Improving a minibinder against a molybdopterin synthase sulfur carrier subunit

The target is the molybdopterin synthase sulfur carrier subunit from an unclassified Sutterella.

Target sequence: MKIEVKYFALLREAVAVDSETIELEAAAATVNDVREKLCEDPSRRTAFETVKRIRAAVNGEMAPMTAEVKDGDVVAFFPPVTGG

Starting binder sequence: MSRLYELYRALKEFAVPVDVFEKDEQEAVKKAVEQIAKELGLEVDVEYLGKGRYRVRLRGSGEAIVIRLEPAFFRDEEGNRYIVLNIREIEIEQ

Backbone model:
């Protein structure tokens, strides 16, 4: 499956790209599987480890790391919510 | 470290709850910047300059930055909305 990844704000600055497409060979995948694939690149791993409590969204809706992703989905990663 | 620099860093670090619709992007940006500033004990004036650019001025010192934003909006399962300011460019004004 192909997933479009988008990075925002402090995380985007840490990875130094706006977006990228990845391919997962699994028939079923989660947001965490997307993150793990990205982190095969050391620079991505460092970025995800440095920016604490990163949030995710699938097609614009916030989702936990366990959420299912499908072919053609857009997965966004961004910093945590303030204010609460 | 300048209070203006402290504000600039905070603007990059958080998604911010918003109660306005995405079609009101300028108001959503203004409210988000004001909320972050308030959490730092700062009062600011926010002015839209066109082409995604905003001037953010500290009321006390009069120091300002001009930031160019490409905001993104997200929703949670409860329908609550959030904005990420997503700063692309920054200029310090004297």
């Amino acid at each position: 499956m192909k997933i479009e990844v988008k990075y925002f704000a402090l995380l985007r600055e840490a990875v130094a790209v706006d977006s990228e497409t990845i391919e997962l060979e699994a028939a079923a995948a989660t947001v965490n599987d997307v993150r793990e694939k990205l982190c095969e690149d050391p620079s991505r791993r460092t970025a995800f480890e440095t920016v604490k409590r990163i949030r995710a969204a699938v097609n614009g809706e916030m989702a936990p790391m366990t959420a299912e992703v499908k072919d053609g989905d857009v997965v966004a990663f961004f910093p945590p919510v303030t204010g609460g | 470290m300048s209070r203006l620099y402290e504000l600039y860093r905070a603007l990059k670090e958080f998604a911010v709850p918003v109660d306005v619709f995405e079609k009101d992007e300028q108001e959503a940006v203004k409210k988000a910047v004001e909320q972050i500033a308030k959490e730092l004990g700062l009062e600011v004036d926010v002015e839209y300059l066109g082409k995604g650019r905003y001037r953010v001025r500290l009321r006390g010192s009069g120091e300002a930055i001009v930031i160019r934003l490409e905001p993104a909006f997200f929703r949670d399962e409860e329908g609550n909305r959030y904005i990420v300011l997503n700063i692309r460019e920054i200029e310090i004004e004297q």

All structures and outcomes here are computed predictions, with nothing measured in a laboratory.

Trial 1. R88->Y is expected to enhance affinity greatly over the starting design. In the binder's fifth strand, R88 forms a salt bridge with target D18 but also lies against target R12, another positive charge. Tyrosine gives up the bridge and keeps the packing on R12, so relief of repulsion probably outweighs the lost pairing. Binder N86 also gains packing on target R12, and binder I36 on target T82. This variant becomes the parent, the design on which further replacements are made.

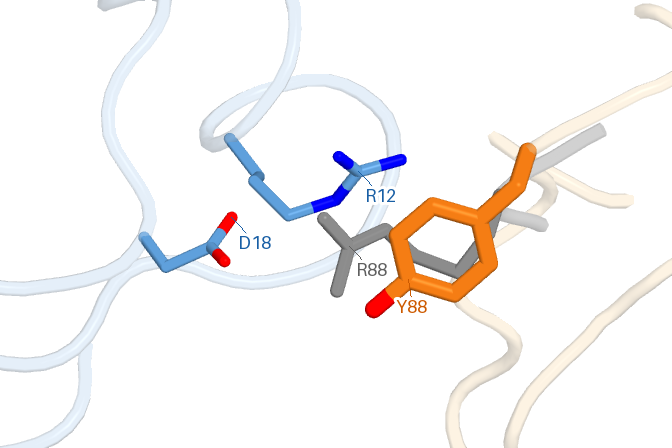
R88->Y beside target R12 and D18, with the old side chain gray, the new one orange and target residues blue. The close-ups each come from a single predicted structure, whose polar contacts are dashed; the text counts only contacts that most of the models share.

Trial 2. N86->M + I87->E brings a large predicted loss. In the same strand, binder N86 hydrogen-bonds to target R12 and the backbone of target A9. Methionine keeps the packing on target F8 and R12 but makes neither bond. Binder E87 retains the backbone bond to R12 while placing a negative charge near target E13. Either replacement could be responsible, and neither is kept.

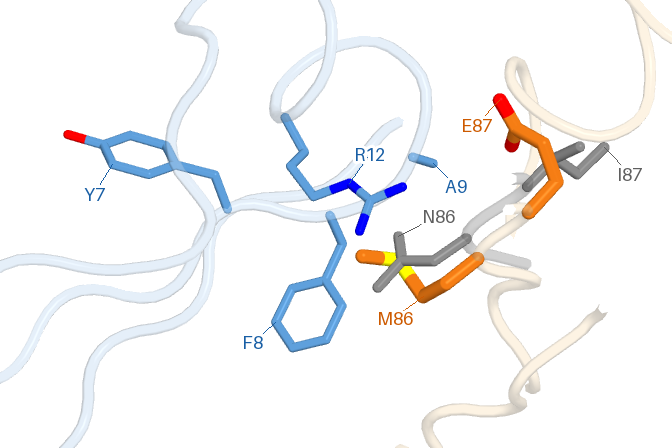
N86->M + I87->E with target Y7, F8, A9 and R12.

Trial 3. A15->E + E77->M scores far below the parent and is dropped. The model cannot place this variant reliably. In the parent's first strand, A15 nestles against target F78 and V81 and pairs backbone to backbone with target P80 and T82, whereas the binder's loop residue E77 only grazes target E61. A longer, charged side chain at the snug position 15 is the likelier cause.

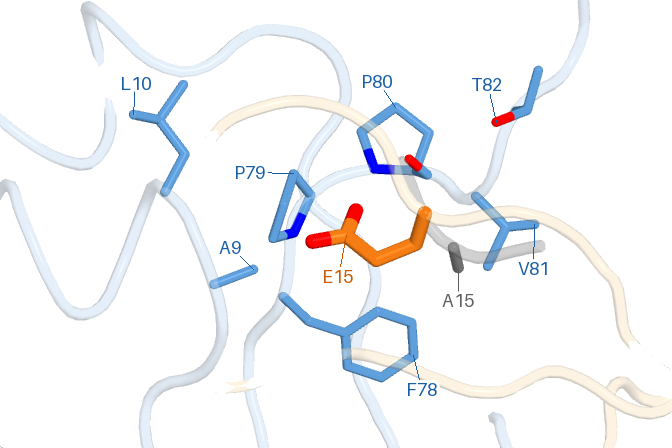
A15->E with target A9, L10 and F78 through T82.

Trial 4. With E6->R + Y54->F, predicted binding is improved. These positions, in the binder's first helix and third strand, make no consistent contact with the target before or after, so the contacts do not explain the gain. Both replacements enter the parent.

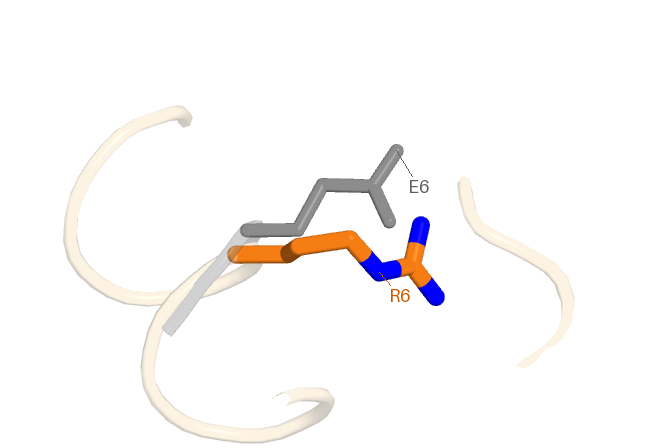
E6->R, with no target residue near enough to draw.

Trial 5. N86->V is expected to reduce affinity sharply and is discarded. No dependable binding arrangement emerges. Valine branches close to the backbone and lacks the amide that bonds to target A9 and R12. As this replacement stands alone, it shows that the prediction is sensitive to binder position 86, probably because those bonds help anchor the strand.

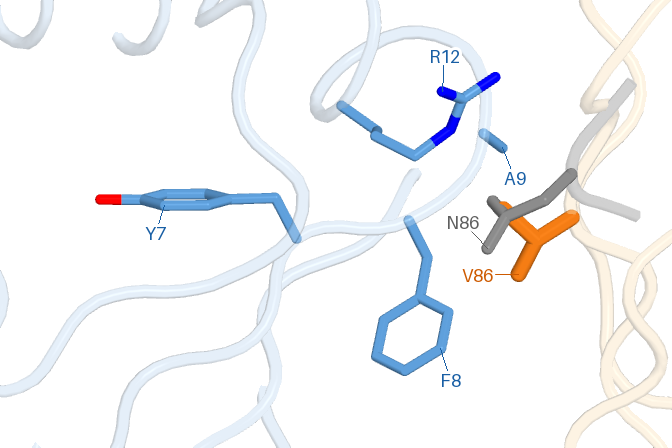
N86->V laid onto the parent's pose, near target Y7, F8, A9 and R12.

Trial 6. Under F14->I, the modelled interface deteriorates markedly. Both side chains touch target T82 from the loop before the binder's first strand, but with isoleucine, binder A15 loses its packing on target F78 and binder I36 its packing on T82. The phenyl ring may hold its neighbors in position in a way that hydrophobicity alone cannot. The parent keeps F14.

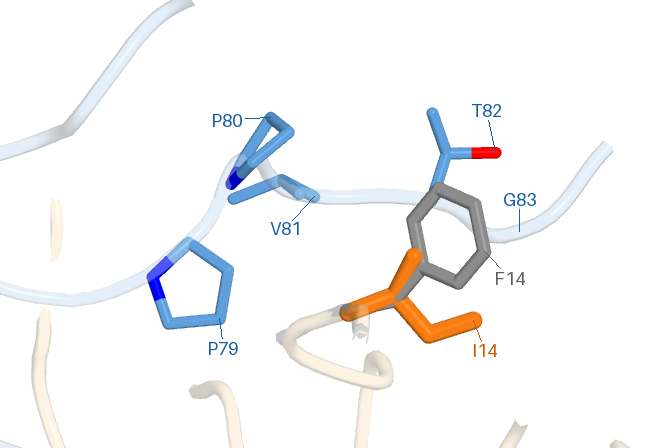
F14->I beside the target stretch from P79 to G83.

Trial 7. E39->N + D76->V produces a large predicted loss, leaving the binder's placement uncertain. In the parent, E39 reaches from the second helix to hydrogen-bond with target T82, and D76 in the fourth strand rests on target M62. Asparagine may be too short for that bond, and valine may disturb the strand, but their effects cannot be separated. The parent stays.

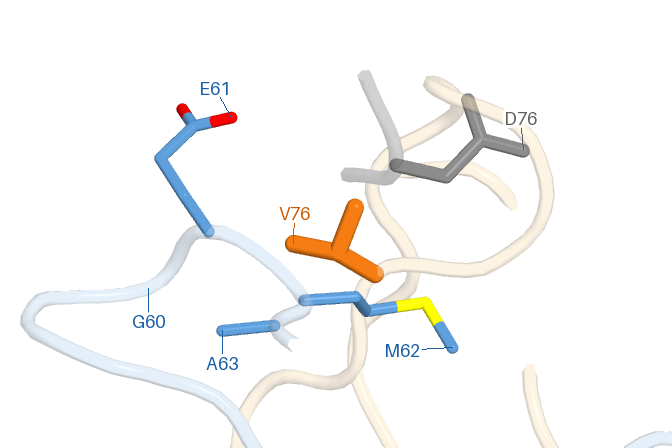
D76->V laid onto the parent's pose, near target G60, E61, M62 and A63.

Trial 8. F14->G + E39->I also scores far below the parent and is set aside. The model finds no convincing complex. Both original binder residues contact target T82. Glycine removes the ring and loosens the loop, while isoleucine cannot hydrogen-bond through its side chain, so T82 plausibly loses both packing and polar support.

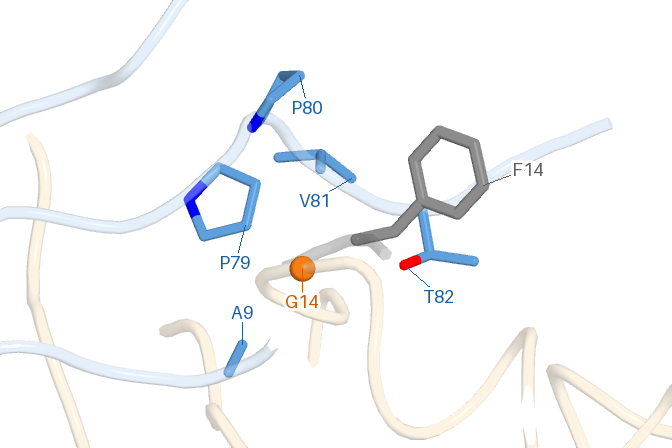
F14->G with target A9 and P79 through T82.

Trial 9. For K12->R + A15->Y, predicted binding is strongly reduced, and the pair is rejected. The variant has no reliable docking position. Binder K12, in the first helix, makes a backbone bond with target L10 and a salt bridge with target E13. Arginine preserves that charge, so suspicion falls more on tyrosine, which is probably too bulky for alanine's place against target F78 and V81.

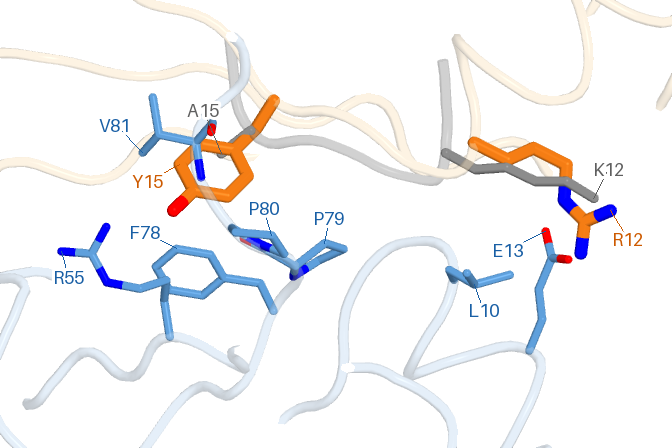
K12->R + A15->Y laid onto the parent's pose, with target L10, E13, R55 and F78 through V81.

Trial 10. I36->L + A72->G makes the modelled interface much worse. Leucine in the binder's second helix still packs on target T82, but glycine in the fourth strand all but loses alanine's contact with target F8. New polar contacts, from binder R75 to target E61 and binder Y88 to target D18, do not compensate. The missing methyl group or a more flexible strand may be the cause. Neither replacement is retained.

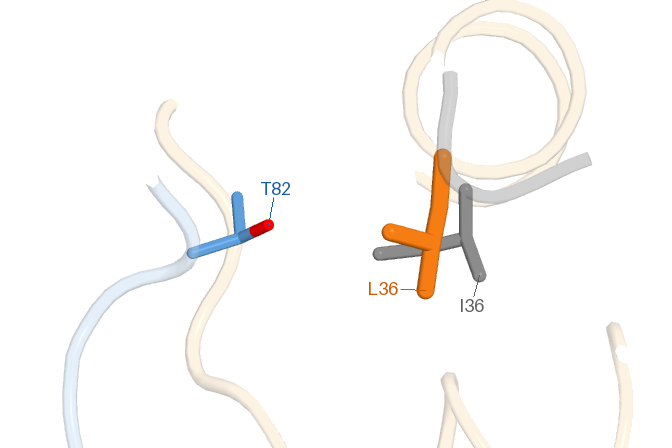
I36->L beside target T82.

Trial 11. P17->Y + Y88->I is expected to reduce affinity greatly, so the parent stands. Where the variant would sit is unclear. The pair exchanges the binder's compact first-strand proline, which touches target V81, for a large ring, and removes the ring lying on target R12. Isoleucine is uncharged like tyrosine, so either position 88 needs more than neutrality, position 17 resists the change, or both.

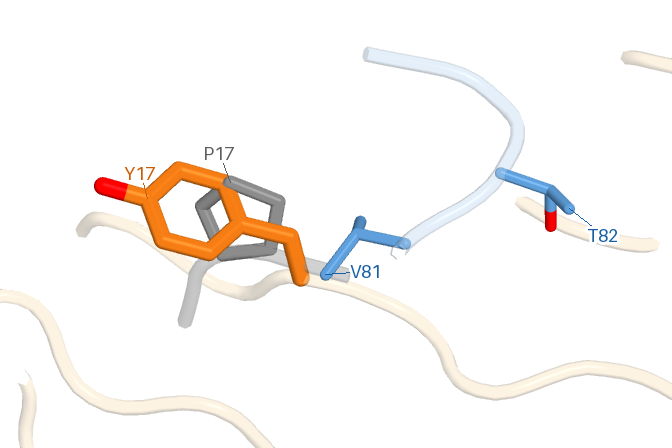
P17->Y beside target V81 and T82.

Trial 12. V29->I + L58->E gives a predicted gain and becomes the new parent. Neither position, in the binder's second helix and third strand, has a lasting contact with the target in either design. Binder V16 now packs on target T82, which suggests a small adjustment of the fold, although the contacts offer no direct explanation.

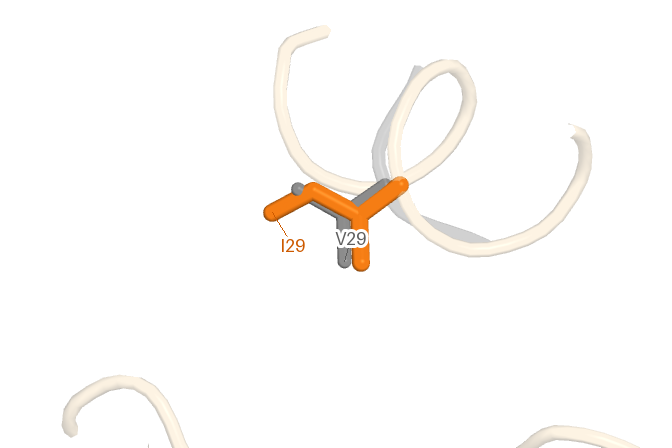
V29->I, with no target residue within drawing range.

Trial 13. R75->Y + N86->Q scores below the parent and is not adopted. In the binder's fourth strand, tyrosine keeps arginine's backbone bonds with target G60 and M62. Glutamine preserves asparagine's contacts and adds a bond to the backbone of target Y7, while binder K12 loses packing on target A9. The retained amide may explain why this loss is milder than those involving methionine or valine at 86, but an extra hydrogen bond evidently does not guarantee a gain.

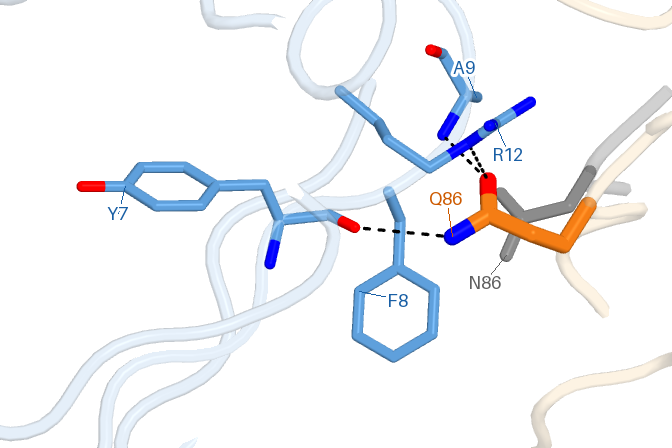
N86->Q with target Y7, F8, A9 and R12.

Trial 14. With E39->N + Y82->K, predicted binding falls steeply, and no trustworthy arrangement is found. The pair shortens the binder side chain that bonds to and packs on target T82. It also puts a charge in the fifth strand where tyrosine covers the hydrophobic target residues M62 and V81. Either could be costly, and the parent is retained.

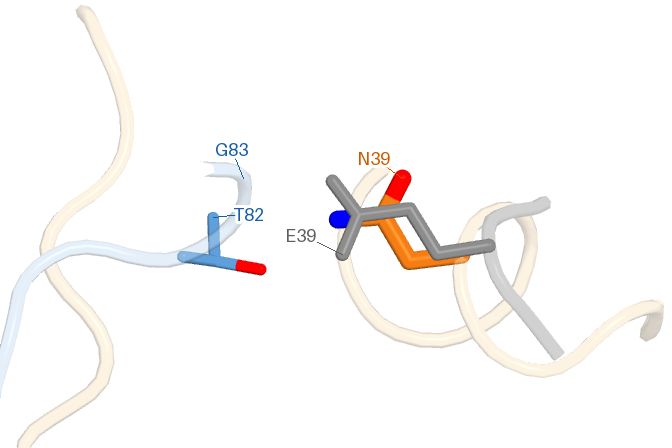
E39->N laid onto the parent's pose, beside target T82 and G83.

Trial 15. F14->L + D76->E is another large predicted loss and is abandoned. Although both replacements look conservative, the model cannot settle on a complex. Leucine lacks the ring that meets target T82, and glutamate lengthens the side chain resting on target M62. The result fits the preference for phenylalanine in trial 6, without clearing E76.

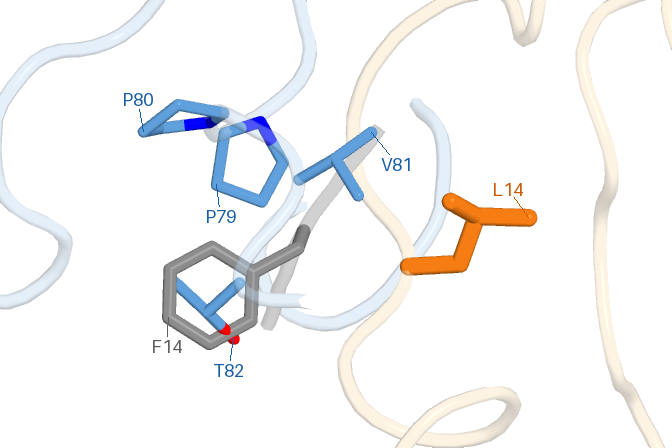
F14->L beside target P79 through T82.

Trial 16. R75->L + N86->H leaves the modelled interface far poorer and is not carried forward. Leucine maintains the backbone bonds to target G60 and M62. Histidine still bonds to and packs on target R12 but loses asparagine's contacts with target F8 and A9. Binder Y88 also comes away from target R12, and binder K12 from target A9. The rigid ring may fit this site poorly, though L75 could contribute.

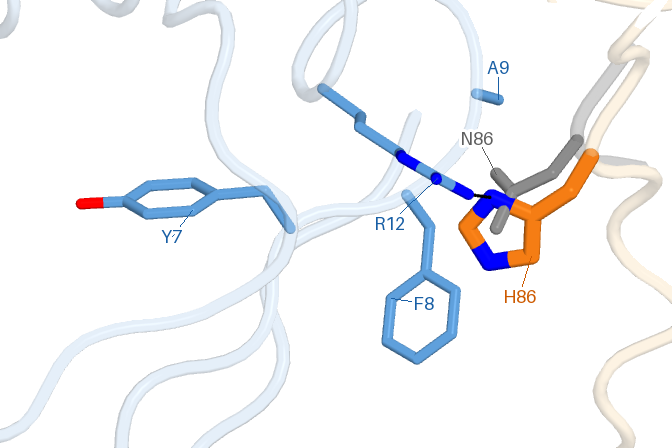
N86->H with target Y7, F8, A9 and R12.

The best design is the parent from trial 12, carrying E6->R + V29->I + Y54->F + L58->E + R88->Y. It scores far above the starting design, and its interface is predicted with confidence.

Final binder sequence: MSRLYRLYRALKEFAVPVDVFEKDEQEAIKKAVEQIAKELGLEVDVEYLGKGRFRVRERGSGEAIVIRLEPAFFRDEEGNRYIVLNIYEIEIEQ

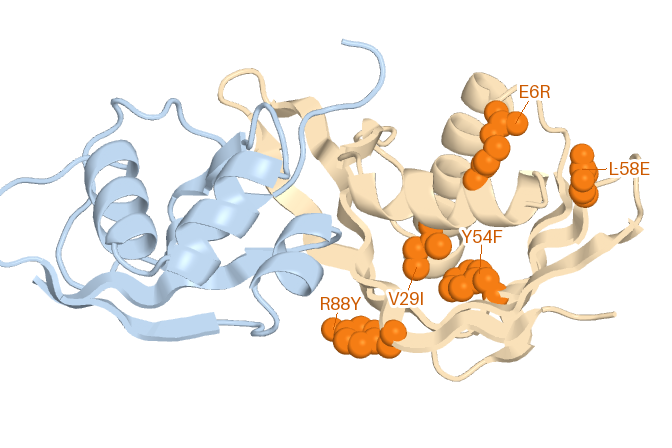
The final complex, with the target pale blue, the binder pale orange and side chains that differ from the start as orange spheres.

Against this target, the predictions favor a binder that combines backbone pairing with closely fitted side chains. Binder A15 pairs with target P80 and T82, and binder R75 with target G60 and M62. Binder F74, never varied, covers a largely hydrophobic patch of target F8, A57, G60, M62, A76 and F78, supported by binder A72, Y82 and V84.

The best-isolated preferences are tyrosine over arginine at binder position 88 beside target R12, asparagine at 86 to bond with target A9 and R12, and phenylalanine at 14 beside target T82. Paired replacements suggest, less firmly, keeping compact residues at 15 and 17, glutamate at 39 for target T82, and aspartate at 76 against target M62. Lysine at 12 supplies a counter-charge for target E13.

The predictions discourage like charges next to target R12 or E13, bulk or charge at binder position 15, and the loss of side chains that cover the hydrophobic patch. Even conservative replacements at this interface can bring predicted losses, while positions away from it can offer gains that the contacts do not explain.